The target is a RelE-family toxin from a toxin-antitoxin system of Nocardioidaceae. The site lies mostly on two helical stretches, with a contribution from a loop near the N-terminus.

Target sequence, possibly one domain of the protein: MKTEPHISGSAQNDIAHALEWSFETFGAAAEARYAALVAAAIAHAAQGPDGLGFKKRAELPGDVLSWHLSQSIMHSAGGRVRKPRHVLICRWVGDQLQVARLLHEVQDPALNFDPTTDWA

The binder is a nanobody, numbered sequentially along its chain rather than by an antibody scheme.

Starting sequence: QVQLQESGGGSVQAGGSLTLSCAASGYIAGLFSKGWFRQAPGKENEGVAAISGASGRTTYADSVKGRFTISRDNAKDTVYLRMNSLKPEDTAIYYCASSFALSLNSGSYDYWGQGTQVTVSS

Predicted starting complex, target first:
């Protein structure tokens, strides 16, 4: 079993906001499906650094990767999220996946990611 | 995956207060909603209070509104149930449970603790 992923404080806040919006817009069932998808995506991405869903983010400092939630819709338990819009901002430190942010796909990571604080 | 451990149960007199704790472990424990459920002898399991893991939204059974407060400490992955103005009818085994859904329906919960006894005497 690989080292459990680390989900930063910033990432936890991003997830909370996305789930709150899902609840307010579409109700509790949609919130639960999106929560299940986020969990499944983190687990799917954590299977290894050579996962096909990773995209290198050379414009960001460090060895930053992204993982769009759409890569994991078939890994989610329960009802399927039809068109997920969020991207995990990740890196590997040894055998541990670290998640810094969950950003909406239209957000520019260069403007919405702070490598000095978002990994903690 | 998610493991839950309750603590804080005990005996108090009517009108008293107790605070229950539910410590959760697992790498995404903070995403999971947590619920408190109770079962008195001869009664069905009933939902008491629940809190959304990510957003912090809360819901309460009508029988405890105004008396019980659910809260969480994200830094410790711990959820609390502060129980004030306790009544003998609050006597039960209290269980912590975890699910992605915010619900007072026990069928929505996949992970359960072992329970902690609360006894309220007259």
């Amino acid at each position: 079993m690989k080292t459990e992923p680390h989900i930063s404080g910033s990432a936890q806040n991003d997830i909370a906001h996305a789930l709150e919006w899902s609840f307010e817009t579409f109700g509790a069932a949609a919130e639960a499906r999106y929560a299940a998808l986020v969990a499944a995506a983190i687990a799917h991405a954590a299977q290894g650094p050579d996962g096909l869903g990773f995209k290198k983010r050379a414009e960001l400092p460090g060895d930053v990767l992204s993982w769009h939630l759409s890569q994991s819709i078939m890994h989610s338990a329960g009802g399927r999220v039809r068109k997920p819009r969020h991207v995990l901002i990740c890196r590997w430190v040894g055998d541990q996946l670290q998640v810094a942010r969950l950003l909406h796909e239209v957000q520019d990571p260069a403007l919405n990611f702070d490598p000095t604080t978002d990994w903690a | 995956q998610v493991q839950l451990q309750e603590s804080g149960g005990g005996s108090v007199q009517a009108g008293g207060s107790l605070t229950l704790s539910c410590a959760a472990s697992g790498y995404i424990a903070g995403l999971f909603s947590k619920g408190w459920f109770r079962q008195a002898p001869g009664k069905e399991n009933e939902g008491v209070a629940a809190i959304s893991g990510a957003s912090g939204r809360t819901t309460y059974a009508d029988s405890v509104k105004g008396r019980f407060t659910i809260s969480r400490d994200n830094a410790k992955d711990t959820v609390y149930l502060r129980m004030n103005s306790l009544k003998p009818e609050d006597t039960a085994i209290y269980y912590c449970a975890s699910s992605f859904a915010l619900s007072l329906n026990s069928g929505s919960y996949d992970y359960w603790g072992q329970g902690t006894q609360v006894t309220v005497s007259s």

All structures and effects described here come from computer prediction, and none is measured. Each mutant is built on and compared with the template, the best design so far. The first template is the starting nanobody, which the prediction cannot place reliably on the toxin.

## Mutant 1: positions 26, 27 and 52

Gly26 to Leu and Tyr27 to His in CDR1, together with Ser52 to Ala in CDR2, score below the template. Neither design has a dependable binding geometry, so contacts cannot explain the difference.

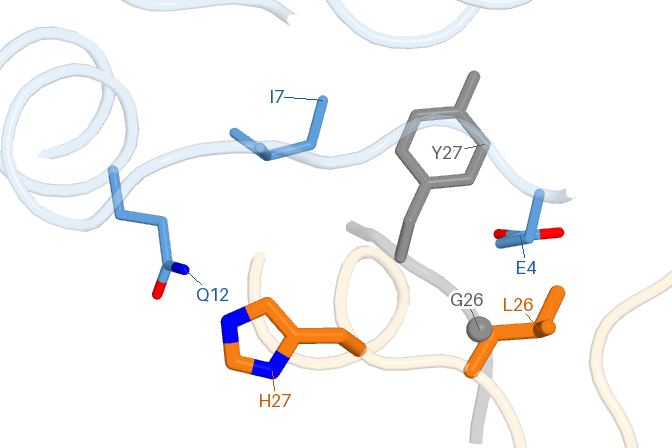
Gly26 to Leu and Tyr27 to His near target Glu4, Ile7 and Gln12, with the old binder laid onto the new pose, old side chains gray, new ones orange and target residues blue. The close-ups each come from a single predicted structure, whose polar contacts are dashed; the text goes by what most predictions agree on, which may be fewer bonds.

## Mutant 2: positions 28, 54 and 55

Combining Ile28 to Leu in CDR1 with Ala54 to Leu and Ser55 to Thr in CDR2 is expected to reduce affinity. The set adds nonpolar surface, but the nanobody's placement stays uncertain, and no single mutation can be blamed.

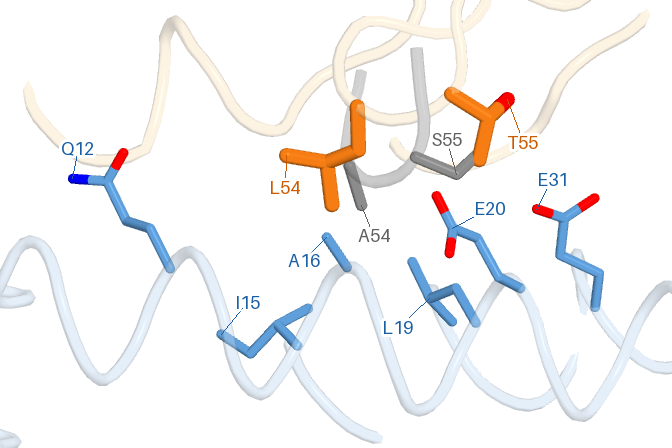
Ala54 to Leu and Ser55 to Thr, with target Gln12, Ile15, Ala16, Leu19, Glu20 and Glu31.

## Mutant 3: position 28

Ile28 to Met comes out behind in the prediction. A branched CDR1 side chain becomes longer and more flexible, but there are no trustworthy contacts to compare.

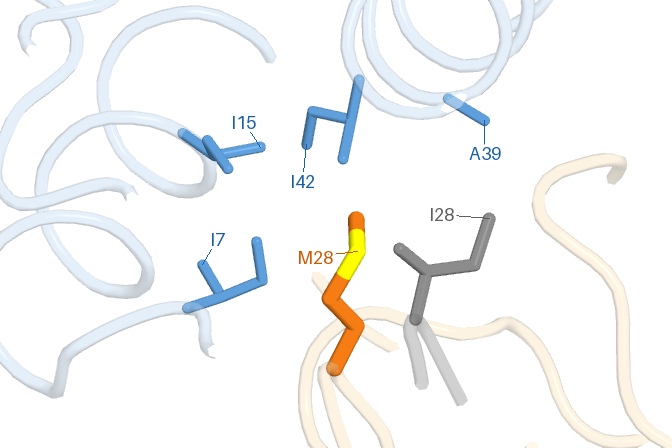
Ile28 to Met, with target Ile7, Ile15, Ala39 and Ile42.

## Mutant 4: positions 27, 57 and 100

With Tyr27 to Trp in CDR1, Arg57 to Pro in CDR2 and Phe100 to Met in CDR3, the design scores below the template. One ring grows, a positive charge disappears and another ring is lost. The pose is unresolved, and these effects cannot be separated.

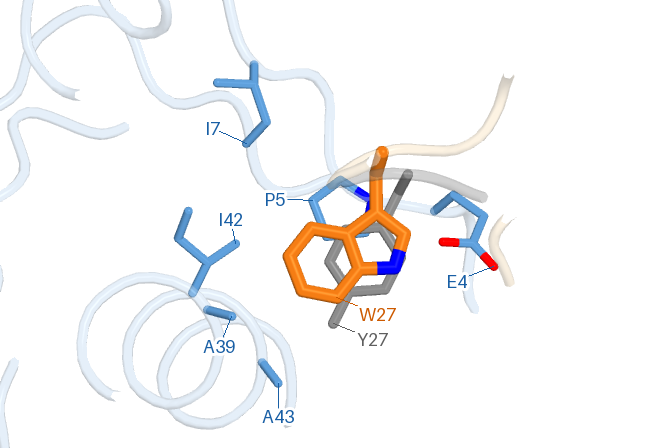
Tyr27 to Trp, with target Glu4, Pro5, Ile7, Ala39, Ile42 and Ala43.

## Mutant 5: position 54

On its own, Ala54 to Leu is expected to reduce affinity. A larger hydrophobic side chain in CDR2 is not enough to settle this template on the toxin.

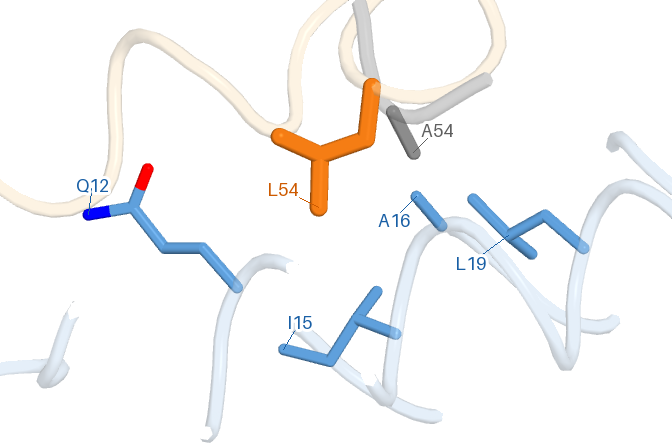
Ala54 to Leu, with target Gln12, Ile15, Ala16 and Leu19.

## Mutant 6: position 27

Tyr27 to Glu comes out behind in the prediction. It trades an aromatic ring for a negative charge, again without a reliable pose. Every mutant lacking this tyrosine has fallen behind, but only this one isolates the position.

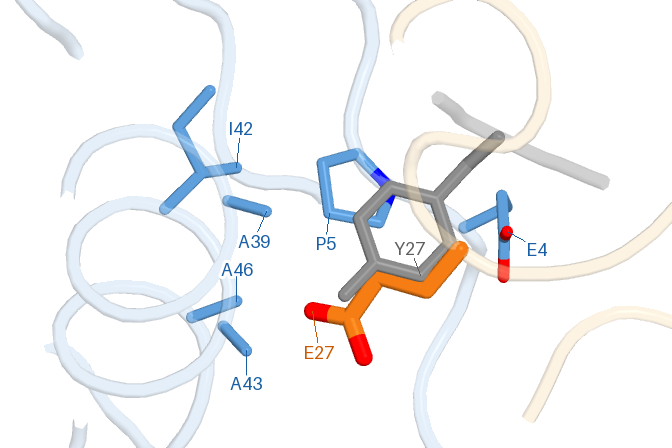
Tyr27 to Glu, with target Glu4, Pro5, Ala39, Ile42, Ala43 and Ala46.

## Mutant 7: positions 27, 52 and 57

Tyr27 to Asn, Ser52 to Asn and Arg57 to Lys together score below the template. The design keeps its positive charge at position 57 and gains two amides, but docking remains too uncertain to show a cause.

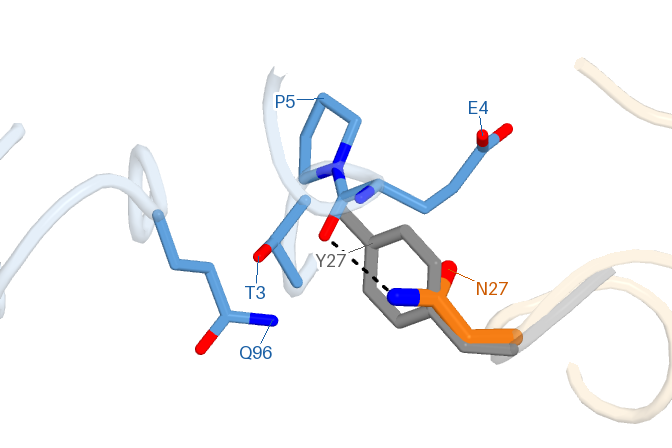
Tyr27 to Asn near target Thr3, Glu4, Pro5 and Gln96, with the old binder laid onto the new pose.

## Mutant 8: position 100

Phe100 to Leu is expected to reduce affinity. The CDR3 side chain stays hydrophobic but loses its broad, flat ring. Size or shape may therefore matter, although no dependable contacts support that inference yet.

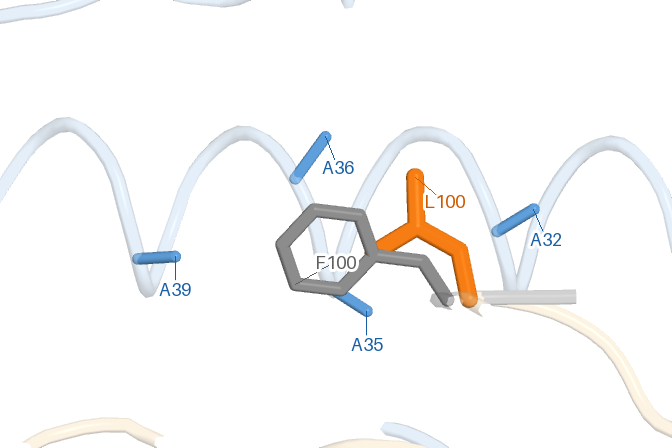
Phe100 to Leu, with target Ala32, Ala35, Ala36 and Ala39.

## Mutant 9: position 30

Gly30 to Ile, in CDR1, comes out ahead in the prediction and becomes the template. The nanobody now has a defined pose, yet Ile30 only grazes target Gln12, too little to explain the gain. Glycine allows many backbone conformations and isoleucine far fewer, so the mutation may help by steadying the loop.

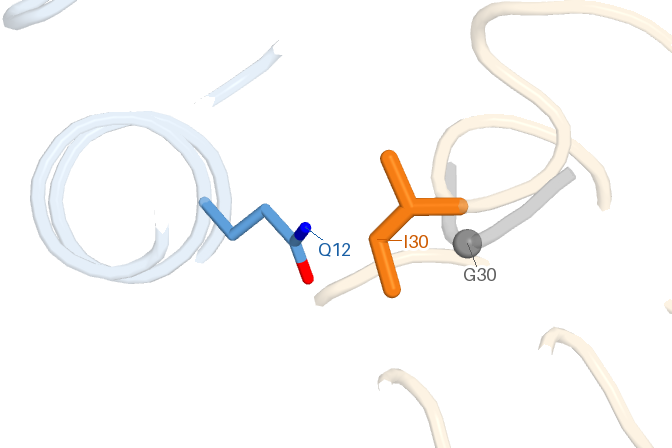
Gly30 to Ile, with target Gln12.

## Mutant 10: position 101

Ala101 to Glu, in CDR3, scores about level with the template and is not kept. Both side chains merely brush target Ala32. A residue at the rim of an interface can often leave a charge in water at little cost, which may be the case here.

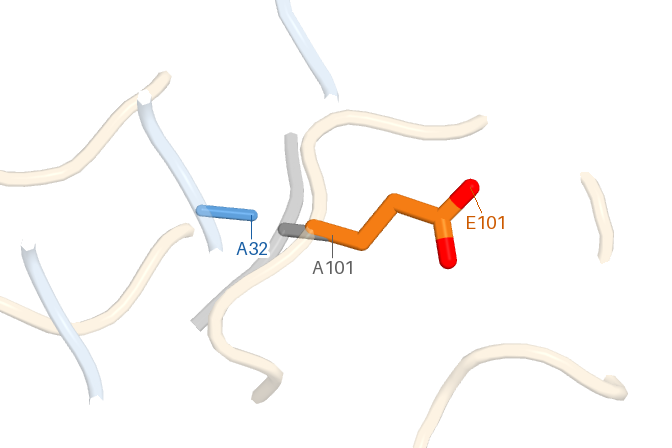
Ala101 to Glu, with target Ala32.

## Mutant 11: position 55

Ser55 to Ile is expected to leave affinity essentially unchanged. Binder Ser55 makes a hydrogen bond to target Glu31, whereas Ile55 rests against target Glu20. The new packing seems to offset the lost polar contact, and the template keeps its serine.

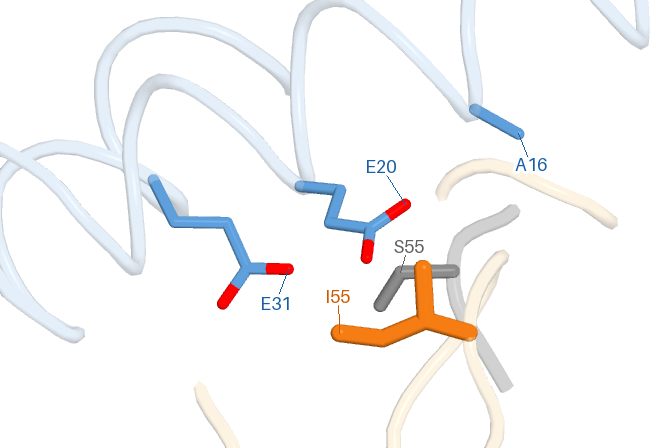
Ser55 to Ile, with target Ala16, Glu20 and Glu31.

## Mutant 12: positions 26, 55 and 57

Gly26 to His, Ser55 to Lys and Arg57 to Glu together score far below the template. Beforehand, binder Gly26 lightly touches target Glu4, Ser55 hydrogen-bonds to target Glu31, and Arg57 forms a salt bridge with Glu31 while lying against target Phe23. Afterwards, no reliable pose remains.

Reversing the charge at position 57 beside a target glutamate is a plausible cause, but the other two mutations may share the responsibility.

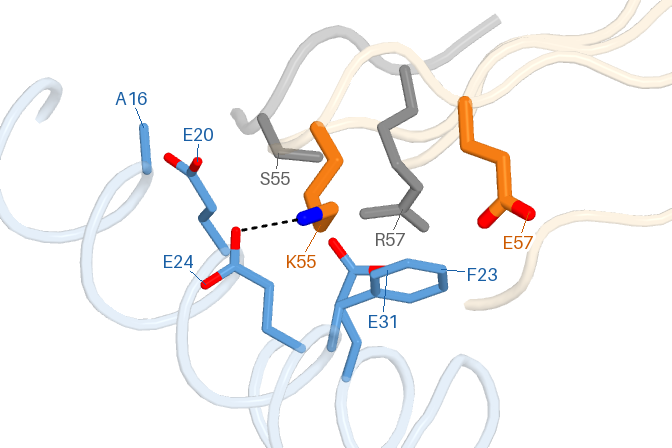
Ser55 to Lys and Arg57 to Glu, with target Ala16, Glu20, Phe23, Glu24 and Glu31.

## Mutant 13: position 52

Ser52 to Arg is expected to enhance affinity, and it joins Ile30 in the template. The short serine hardly reaches target Glu31, whereas arginine lies against it and forms a salt bridge. Length and positive charge probably both help.

The gain comes despite losses in CDR1, where binder Tyr27 stops packing against target Glu4 and binder Ile28 leaves target Ala39.

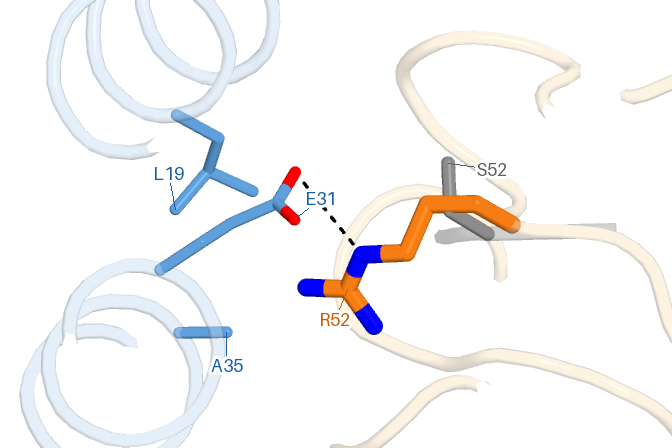
Ser52 to Arg, with target Leu19, Glu31 and Ala35.

## Mutant 14: position 100

Phe100 to Lys comes out far behind in the prediction. The template's phenyl ring covers target Ala32, Ala35, Ala36 and Ala39, and with lysine the pose becomes unreliable.

Alanines on a helix face make a shallow, nonpolar surface that offers no partner for a charge. Since leucine also falls behind on the starting template, this patch appears to favor a broad ring over a merely hydrophobic group.

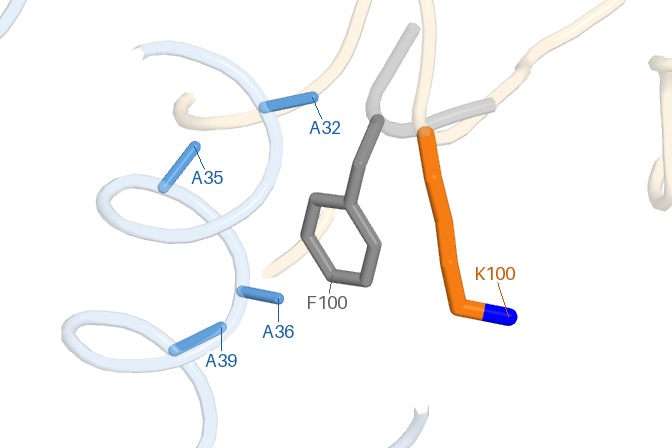
Phe100 to Lys, with target Ala32, Ala35, Ala36 and Ala39.

## Mutant 15: positions 33, 54 and 55

Ser33 to Ala in CDR1, with Ala54 to Leu and Ser55 to Thr in CDR2, scores far above the template, and all three are carried forward. Position 33 has no persistent target contact either way. Binder Ala54 packs only against target Ala16, while Leu54 also reaches Gln12 and Ile15. Binder Ser55 by now just skims target Glu20, while Thr55 sits against both Ala16 and Glu20.

Elsewhere, binder Arg57 gains a salt bridge with target Glu24, and binder Tyr27 recovers target Glu4. Binder Ile28 returns to target Ala39, giving up Ile7 and Ile42.

Fuller coverage of the first helical stretch probably helps, though no mutation can take sole credit. Leu54 falls behind on the starting template, both alone and in a set with Thr55, so its value seems to depend on the rest of the binder.

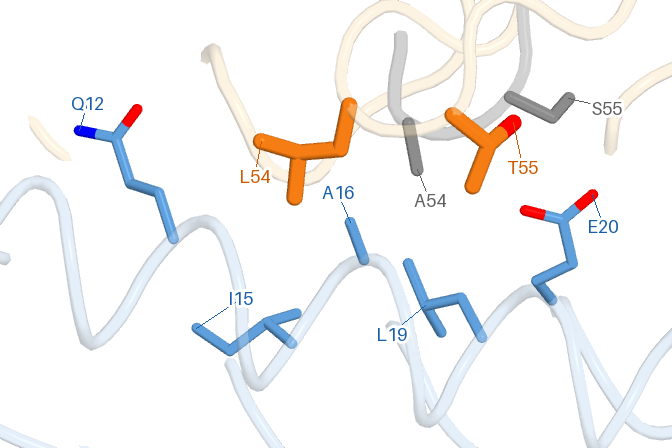
Ala54 to Leu and Ser55 to Thr, with target Gln12, Ile15, Ala16, Leu19 and Glu20.

## Mutant 16: position 28

Ile28 to Leu comes out roughly even in the prediction, so isoleucine stays. Both residues pack against target Ala39. Leu28 adds packing with target Ile42 and a backbone hydrogen bond to target Glu4, but these extra contacts bring no clear predicted benefit.

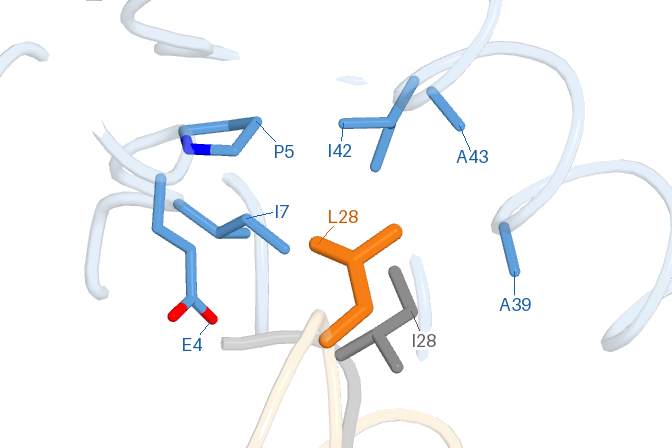
Ile28 to Leu, with target Glu4, Pro5, Ile7, Ala39, Ile42 and Ala43.

## What the target wants

The best design is mutant 15, which carries Gly30 to Ile, Ser33 to Ala, Ser52 to Arg, Ala54 to Leu and Ser55 to Thr. It scores far above the starting nanobody, and its interface is predicted with confidence.

Final sequence: QVQLQESGGGSVQAGGSLTLSCAASGYIAILFAKGWFRQAPGKENEGVAAIRGLTGRTTYADSVKGRFTISRDNAKDTVYLRMNSLKPEDTAIYYCASSFALSLNSGSYDYWGQGTQVTVSS

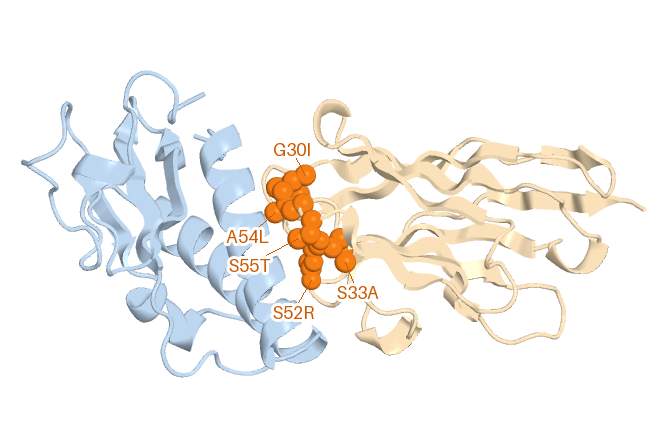
The final complex, with the target pale blue, the binder pale orange and side chains that differ from the start as orange spheres.

The predictions favor hydrophobic side chains over the target's nonpolar surface. Binder Phe100 lays a ring across the alanine patch, and Tyr27 meets target Glu4, Pro5 and Ile42. Binder Ile28, for which leucine serves about equally, covers target Ala39. Binder Leu31, never mutated here, contacts target Ile15, Val38 and Ala39. Once Ile30 and Arg52 are present, the set of Ala33, Leu54 and Thr55 is favored, with the latter two packing around target Ala16.

At the acidic part of the site, the predictions favor long, positive side chains. Binder Arg52 pairs with target Glu31, while Arg57 bridges target Glu20 and Glu24 and rests on Phe23.

They disfavor glycine at binder position 30, loss of the ring at 100, especially for lysine, and glutamate at 27. A negative charge at 57 is also suspect, although it is tested only alongside other mutations.